The target is a DUF4224 domain-containing protein from Betaproteobacteria, possibly a single domain of it. Its binding site combines helical segments with the neighbouring loops and offers both nonpolar and charged side chains.

The target sequence is: MFLTPDEIAKLTGRKVRRLQVEQLRTMGIPFYVNAVGRPVVVRSILESKKEPAQPRERWQPKVLRTA

The starting binder is an antibody Fv: VH: QVQLVQSGSELKKPGASVKVSCKASGYTLTHYAIHWVRQAPGQGLEWMGWIFDYESEATYADDFKGRFVFSLDTSVSTAYLQISSLKAEDTAVYYCARFLFNDPEKDYWGQGTLVTVSS VL: DIVMTQSPLSLPVTPGEPASISCKSSQSLLDEFLKINLLAWYLQKPGQSPQLLIYWASNRASGVPDRFSGSGSGTDFTLKISRVEAEDVGVYYCKQNYRSIAFGQGTKLEIK

Structure prediction before any mutation:
Amino acid sequence: MFLTPDEIAKLTGRKVRRLQVEQLRTMGIPFYVNAVGRPVVVRSILESKKEPAQPRERWQPKVLRTA
Amino acid sequence: QVQLVQSGSELKKPGASVKVSCKASGYTLTHYAIHWVRQAPGQGLEWMGWIFDYESEATYADDFKGRFVFSLDTSVSTAYLQISSLKAEDTAVYYCARFLFNDPEKDYWGQGTLVTVSS
Amino acid sequence: DIVMTQSPLSLPVTPGEPASISCKSSQSLLDEFLKINLLAWYLQKPGQSPQLLIYWASNRASGVPDRFSGSGSGTDFTLKISRVEAEDVGVYYCKQNYRSIAFGQGTKLEIK
Repeated sequence: MFLTPDEIAKLTGRKVRRLQVEQLRTMGIPFYVNAVGRPVVVRSILESKKEPAQPRERWQPKVLRTA
Repeated sequence: QVQLVQSGSELKKPGASVKVSCKASGYTLTHYAIHWVRQAPGQGLEWMGWIFDYESEATYADDFKGRFVFSLDTSVSTAYLQISSLKAEDTAVYYCARFLFNDPEKDYWGQGTLVTVSS
Repeated sequence: DIVMTQSPLSLPVTPGEPASISCKSSQSLLDEFLKINLLAWYLQKPGQSPQLLIYWASNRASGVPDRFSGSGSGTDFTLKISRVEAEDVGVYYCKQNYRSIAFGQGTKLEIK
């Protein structure tokens, strides 16, 4: 689901939607702009990096000893 | 696969103009800013600013307000940097880049474009 | 504007020895909502574009060897290489993207 407007304000530290968009761009957070011009952020984008850093891939990733 | 592929090197005389292209593939430009970064010979990385298509408005770092213009053509997924009234001090490699917060393996840099300004 | 200050600017290292690079910011890079520092480390090898090493101060990017580690929070950050190899030569940059974008001056790592 999406972040609430209050969560967007806390995430960006901004209340004005234009400044919220600028902050999201600065932080590199992907977002959409809805029909009324407000930024929309999918919650799962922010949560995917809070899990422990456990390798999901095998010991030998796609990038092997080639060169 | 996401790639940023820049146009080739340019040799220009002072007073000329140059337009560097940065073609994006593998993603939609409308979701992410394209940043421009300058690196003069033997110098460090210098952020120039960014552009985002939604408002067609660019943000420029203070030192790059004036002769430097960013633009986008979303129909061909390409960002542009135009430098007018070229000076010798504009000699540098110019990079386009995309910076991401939560998926850093999708942090992409173009290969750089060398612009040389000499008489 | 947030000023990023790296030290040292030149770092000659004997192969196999550790290396440490400091990056200090003039303002905190910690986002209090996310509890994450918006600081990254890049390596620019000779003739190449910068490549991401570390994000969020301490997370290694995919494919980066575990001899690279990042630490710190707020305003003080460190990149460490436990054992320098010949392929590690280049210029290391820290970058903040919490308030605008700024790079450190770079640290040139050389084999002596």

HC and LC mark the antibody's heavy and light chains, each numbered sequentially. Residues without a chain label belong to the target. Initially, LC F33 and LC L34 cover L11, the light chain's third loop (CDR-L3) meets Q23 and T26, HC W50 and HC F52 lie against R25, and HC F101 touches G28, I29 and L46. All structures and changes in binding here come from computation, with nothing measured. Each mutant is compared with the parent sequence, the best design up to that point.

What happens when HC W50Y is combined with LC S100L?

Predicted binding is about the same, and the parent sequence stays. The smaller aromatic ring in CDR-H2 keeps R25 but trades E22 for T26. The leucine reaches E22, whereas the serine only grazed T26. The binder repositions, and LC N97 loses its hydrogen bond to the T26 backbone. These changes may offset one another.

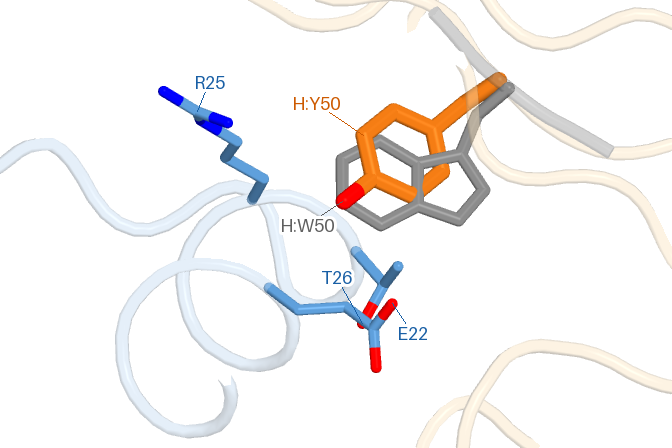
HC W50Y beside E22, R25 and T26, with the old side chain gray, the new one orange and target residues blue. These views use one predicted model apiece and draw its polar contacts as dashes; a bond that most other predictions lack is treated as absent in the text.

How does LC Y98S, in CDR-L3, affect binding?

The mutant is predicted to bind more tightly and becomes the parent sequence. Either residue bonds to Q23 through its own backbone, which needs no ring. Removing the bulk probably lets the binder settle differently: HC W50 gains a hydrogen bond to T26, HC E57 forms a salt bridge with R25, and LC F33 reaches L46. In exchange, LC N97 loses hydrogen bonds to the T26 and M27 backbone, and LC R99 loses its bond to Q23.

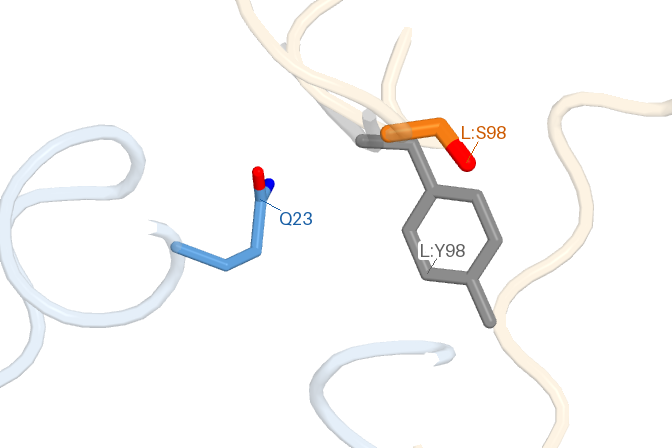
LC Y98S shown with Q23.

What follows from pairing LC R99L with LC I101G in the same loop?

The modelled interface deteriorates sharply, and the pair is discarded. LC R99 lay against R14 despite their shared positive charge, and LC I101 against T26. The mutant cannot be placed reliably, so its contacts are unknown. Any relief from charge repulsion may be outweighed by lost packing or a looser loop, but neither substitution can be singled out.

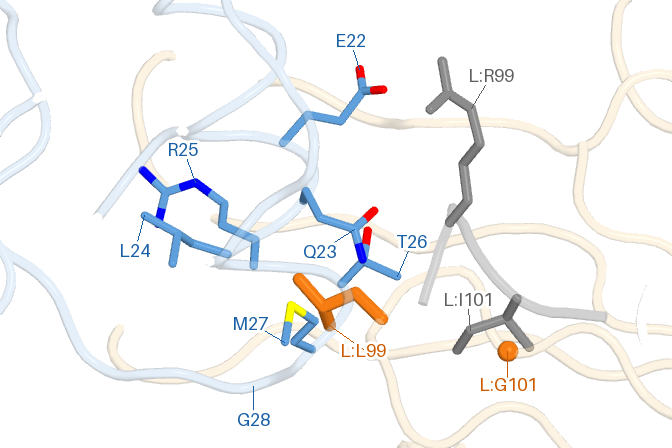
LC R99L and LC I101G laid onto the earlier design's pose, with the target stretch E22 to G28.

How does the design respond to HC F99Y, in CDR-H3?

It is predicted to bind far worse, so the phenylalanine stays. That ring only brushed G28, yet adding a hydroxyl leaves no dependable model of the complex. The contacts do not explain this; perhaps the ring sits in a snug space that supports the loop.

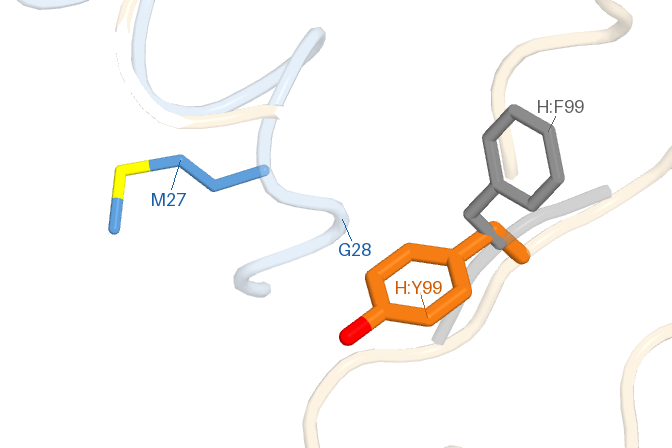
HC F99Y near M27 and G28.

What is the effect of HC F52Y together with LC S100G?

This mutant outperforms the parent sequence in silico and replaces it. The tyrosine lies against R25 as the phenylalanine did, and the glycine keeps the serine's backbone hydrogen bond to Q23. As the binder shifts, HC F101 gains a backbone-to-backbone hydrogen bond with M27. Glycine's flexibility could permit a closer fit, though the credit belongs to the pair.

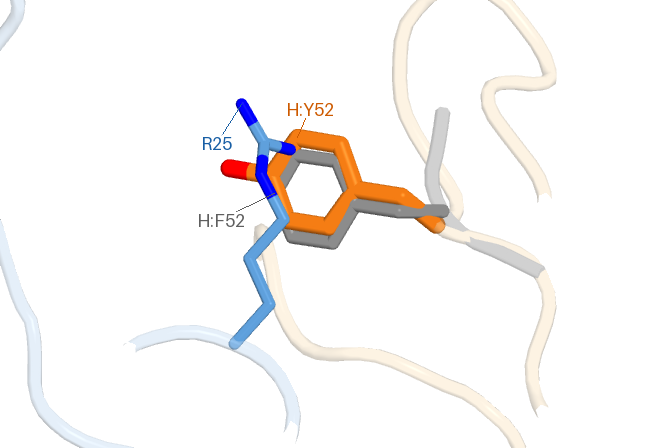
HC F52Y shown with R25.

What do HC N102L and LC N97T do in combination?

They leave predicted binding essentially level and are not kept. In CDR-H3, the asparagine's hydrogen bond to the I45 backbone gives way to nonpolar contact between leucine and I29, I45 and L46. LC T97 retains the backbone bond to Q23. Meanwhile the binder moves, and HC F101 gains contact with M27 but loses L46 and its bond to G28. The leucine may simply compete with its neighbour for the same surface.

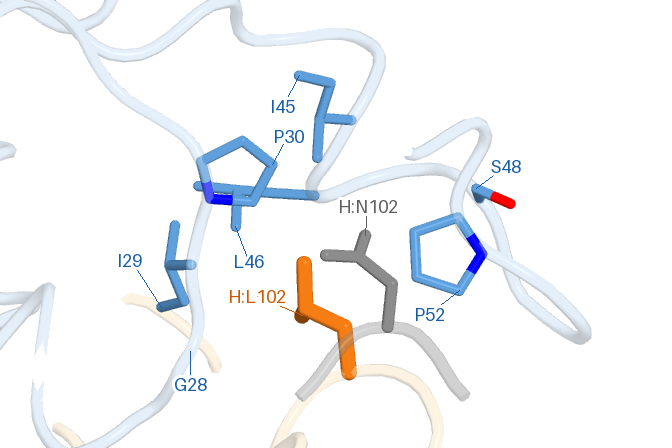
HC N102L among I29, P30, I45, L46 and P52.

What comes of HC E105Q, further along CDR-H3?

The modelled interface is of similar quality, and the parent sequence stands. The glutamate had no lasting target contact, and the glutamine merely skims E51 and P52 after some repositioning. Charge seems to matter little at this edge.

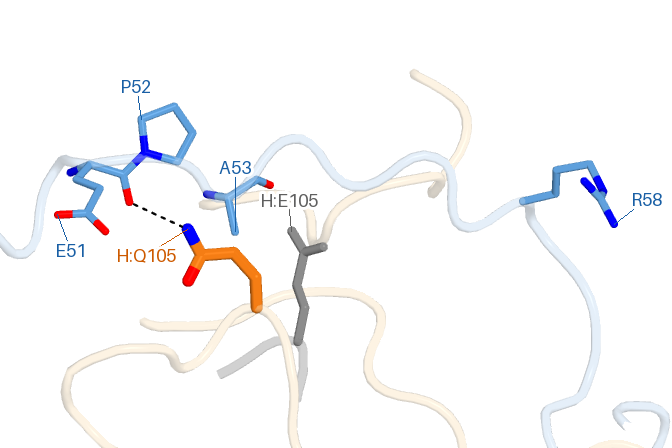
HC E105Q near E51, P52, A53 and R58.

How do HC Y32E and LC D31N, in the first loop of each chain, fare together?

The modelled interface improves, and both are carried forward. HC Y32 had been touching Q54, while the glutamate makes no stable contact. LC D31 only rested against L11, but asparagine donates a hydrogen bond to its backbone, which a charged aspartate side chain cannot do. In the adjusted complex, HC H31 meets T66, HC Y52 bonds to the A67 backbone, and HC T59 bonds to E22. The individual contributions remain unresolved.

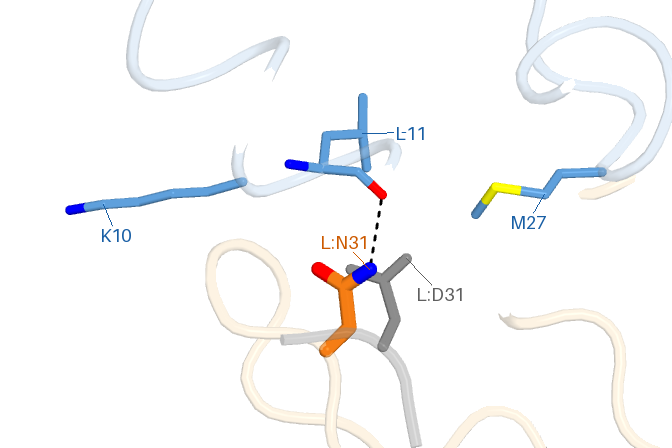
LC D31N beside K10, L11 and M27.

What happens if LC N31Q then lengthens that side chain?

The mutant is predicted to bind much more weakly, so asparagine remains. Glutamine still bonds to the L11 backbone and adds packing there, but the binder is displaced. HC H35 loses contact with T26, HC W50 loses its bond to T26, and HC T59 no longer rests against E22. New contacts from HC F101 to G28 and HC N102 to I45 apparently cannot compensate. The extra methylene probably preserves the local bond at the expense of the wider fit.

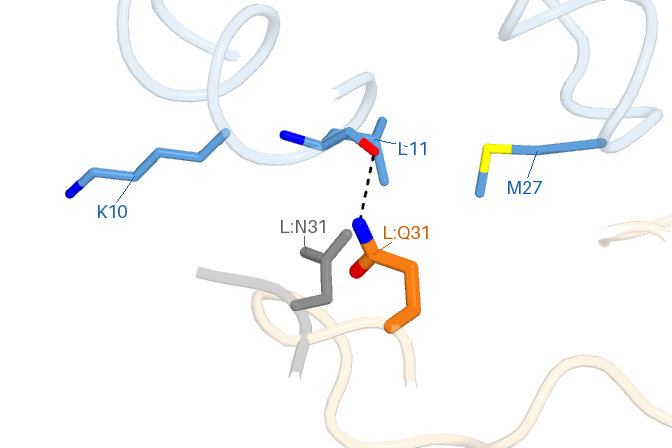
LC N31Q beside K10, L11 and M27.

What does HC F101Y do at the CDR-H3 contact with the target?

Predicted binding hardly changes, and it is not adopted. Tyrosine preserves the backbone bonds with M27 and G28 and the contacts with I29 and L46. It adds a hydrogen bond to the L46 backbone, while HC N102 gains one to the I45 backbone. Such bonds may only repay the cost of shedding water.

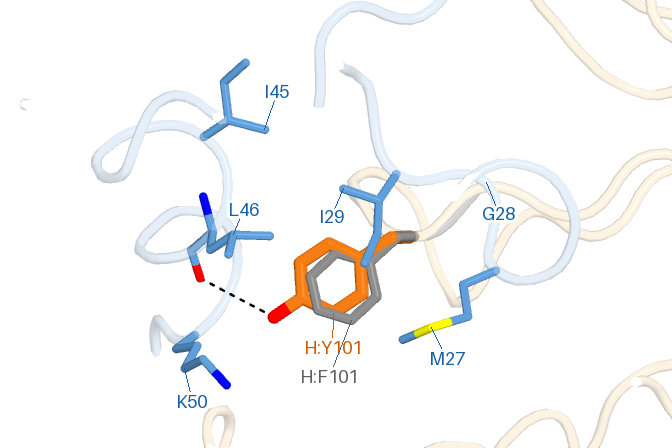
HC F101Y with M27, G28, I29, I45 and L46.

How does the combination of LC W56R and LC I101N perform?

It underperforms in silico and is dropped. The CDR-L2 tryptophan lay against K49, whereas arginine, positive like that lysine, finds no consistent partner. The asparagine only grazes T26, which isoleucine had covered. HC H31 and HC Y52 also lose their hold on T66 and A67. Either loss of nonpolar packing could contribute.

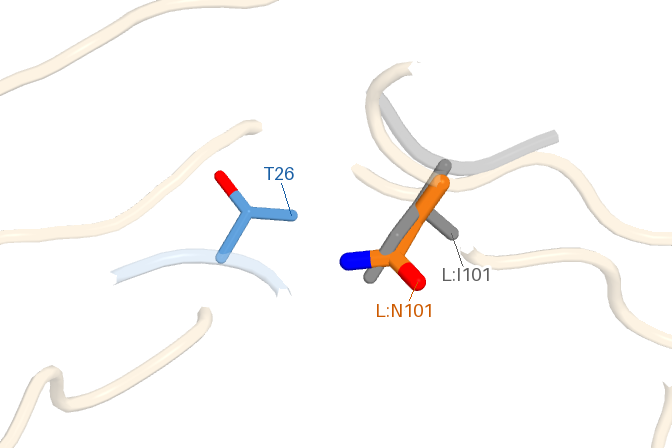
LC I101N shown with T26.

What does LC N97T do on its own?

The mutant is predicted to bind about equally well, leaving the parent sequence in place. The hydrogen bond to Q23 comes from the binder's backbone and survives, which probably explains why either small polar side chain serves.

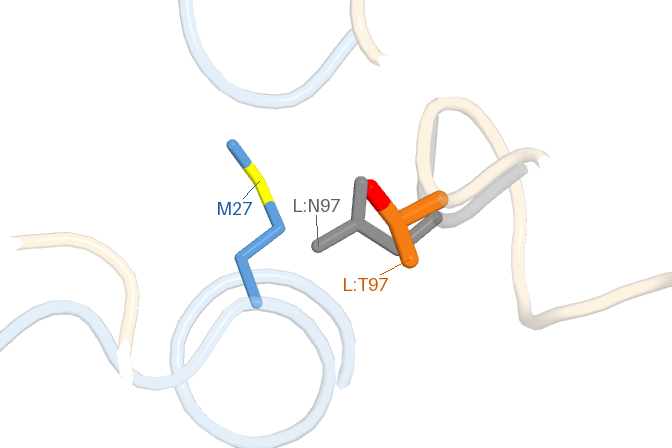
LC N97T shown with M27.

What is the result of shortening a CDR-L1 side chain with LC L38V?

There is no clear difference in silico, and leucine is retained. Both residues make only glancing contact with M27. HC F101 gains contact with M27, and LC N97 now touches T26 and bonds to its backbone, without evident benefit.

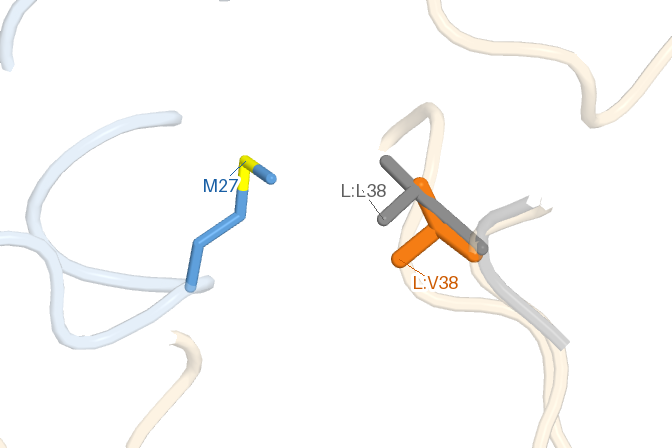
LC L38V shown with M27.

How do HC F101Y and LC N97T behave when combined?

Predicted binding again holds steady, and neither is kept. Both positions retain the parent sequence's contacts, though this time the tyrosine makes no bond to L46. The binder shifts, gaining the HC N102 bond to the I45 backbone while HC H31 and HC Y52 release T66 and A67.

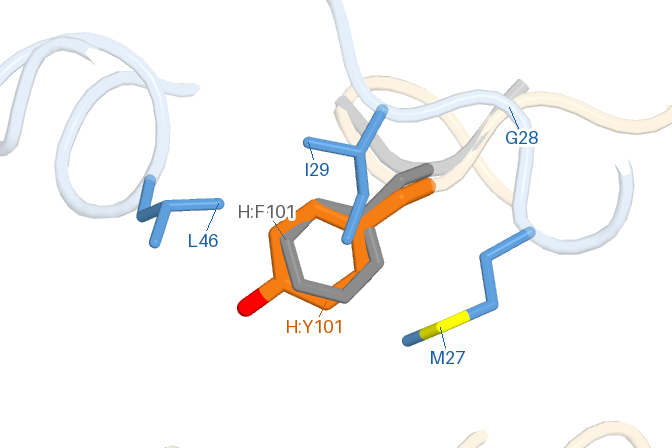
HC F101Y with M27, G28, I29 and L46.

What does LC S98N do in CDR-L3?

The mutant is predicted to bind better and becomes the parent sequence. The backbone bond to Q23 persists, and neighbouring LC R99 gains a hydrogen bond to the G13 backbone. Asparagine may favor a loop shape that positions this arginine, while still avoiding the bulk of the original tyrosine.

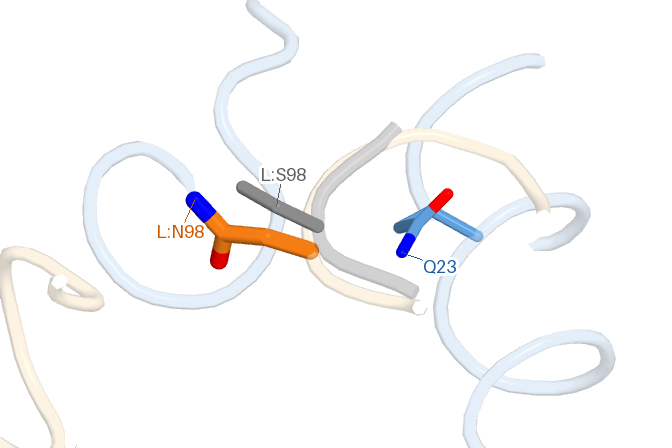
LC S98N shown with Q23.

What is the outcome of HC A33H with HC N102Y?

The design is predicted to bind more weakly, and both are set aside. In CDR-H1, histidine presses against R25, which alanine only grazed. Tyrosine contacts P30 and E51, replacing the asparagine's light touches around P30, I45 and S48 to K50. LC N31 gains packing with L11, but HC Y52 loses A67 and HC T59 loses its bond to E22. The added bulk may disturb CDR-H2, although either substitution could be responsible.

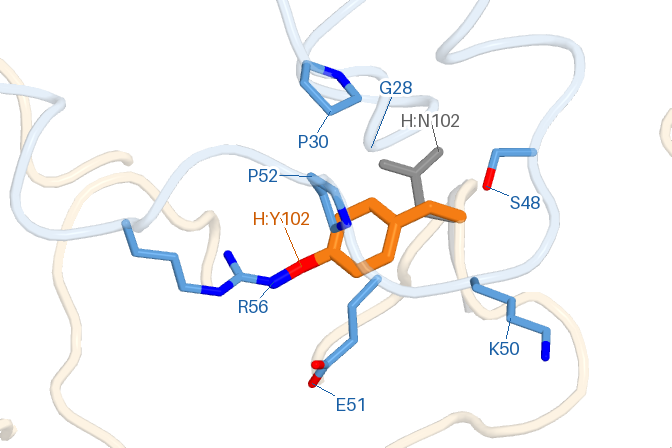
HC N102Y near P30, S48, K50, E51 and P52.

The best design overall carries HC Y32E, HC F52Y, LC D31N, LC Y98N and LC S100G. It has a confidently modelled interface and is predicted to bind far better than the starting antibody.

Its sequence is: VH: QVQLVQSGSELKKPGASVKVSCKASGYTLTHEAIHWVRQAPGQGLEWMGWIYDYESEATYADDFKGRFVFSLDTSVSTAYLQISSLKAEDTAVYYCARFLFNDPEKDYWGQGTLVTVSS VL: DIVMTQSPLSLPVTPGEPASISCKSSQSLLNEFLKINLLAWYLQKPGQSPQLLIYWASNRASGVPDRFSGSGSGTDFTLKISRVEAEDVGVYYCKQNNRGIAFGQGTKLEIK

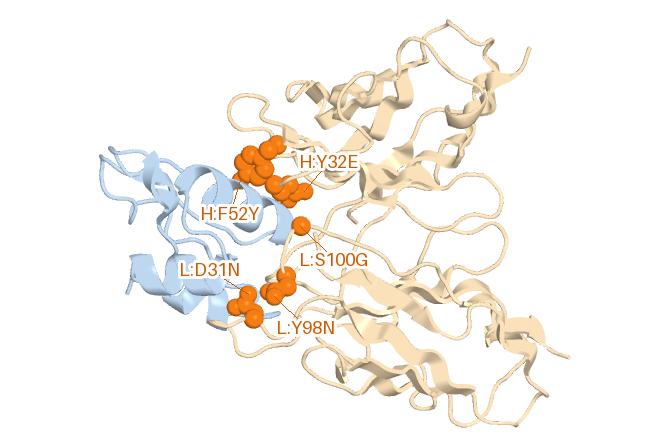
The whole final complex, with the target pale blue, the binder pale orange and side chains that differ from the start as orange spheres.

For this target, the predictions favor nonpolar side chains over L11, I29 and L46, supplied by LC F33, LC L34 and HC F101, with a short amide at LC 31 bonding to the L11 backbone. Around E22, R25 and T26, they favor aromatics at HC 50 and HC 52, supported by the HC E57 salt bridge and the HC T59 hydrogen bond. Q23 is held by the CDR-L3 backbone, where the preferred design has asparagine at LC 98 and glycine at LC 100, flanking LC R99 and its bond to G13. HC H31, HC Y52 and HC Y54 also engage the target's tail, R65 to A67.

The predictions argue against glutamine at LC 31, tyrosine at HC 99 or LC 98, and enlarging HC 33 and HC 102 together. They also discourage replacing LC I101 along with LC R99 or LC W56, although those effects are not separated. Conservative substitutions at LC 38, LC 97, HC 101 and HC 105 appear tolerated, but an extra local contact does not by itself ensure tighter predicted binding.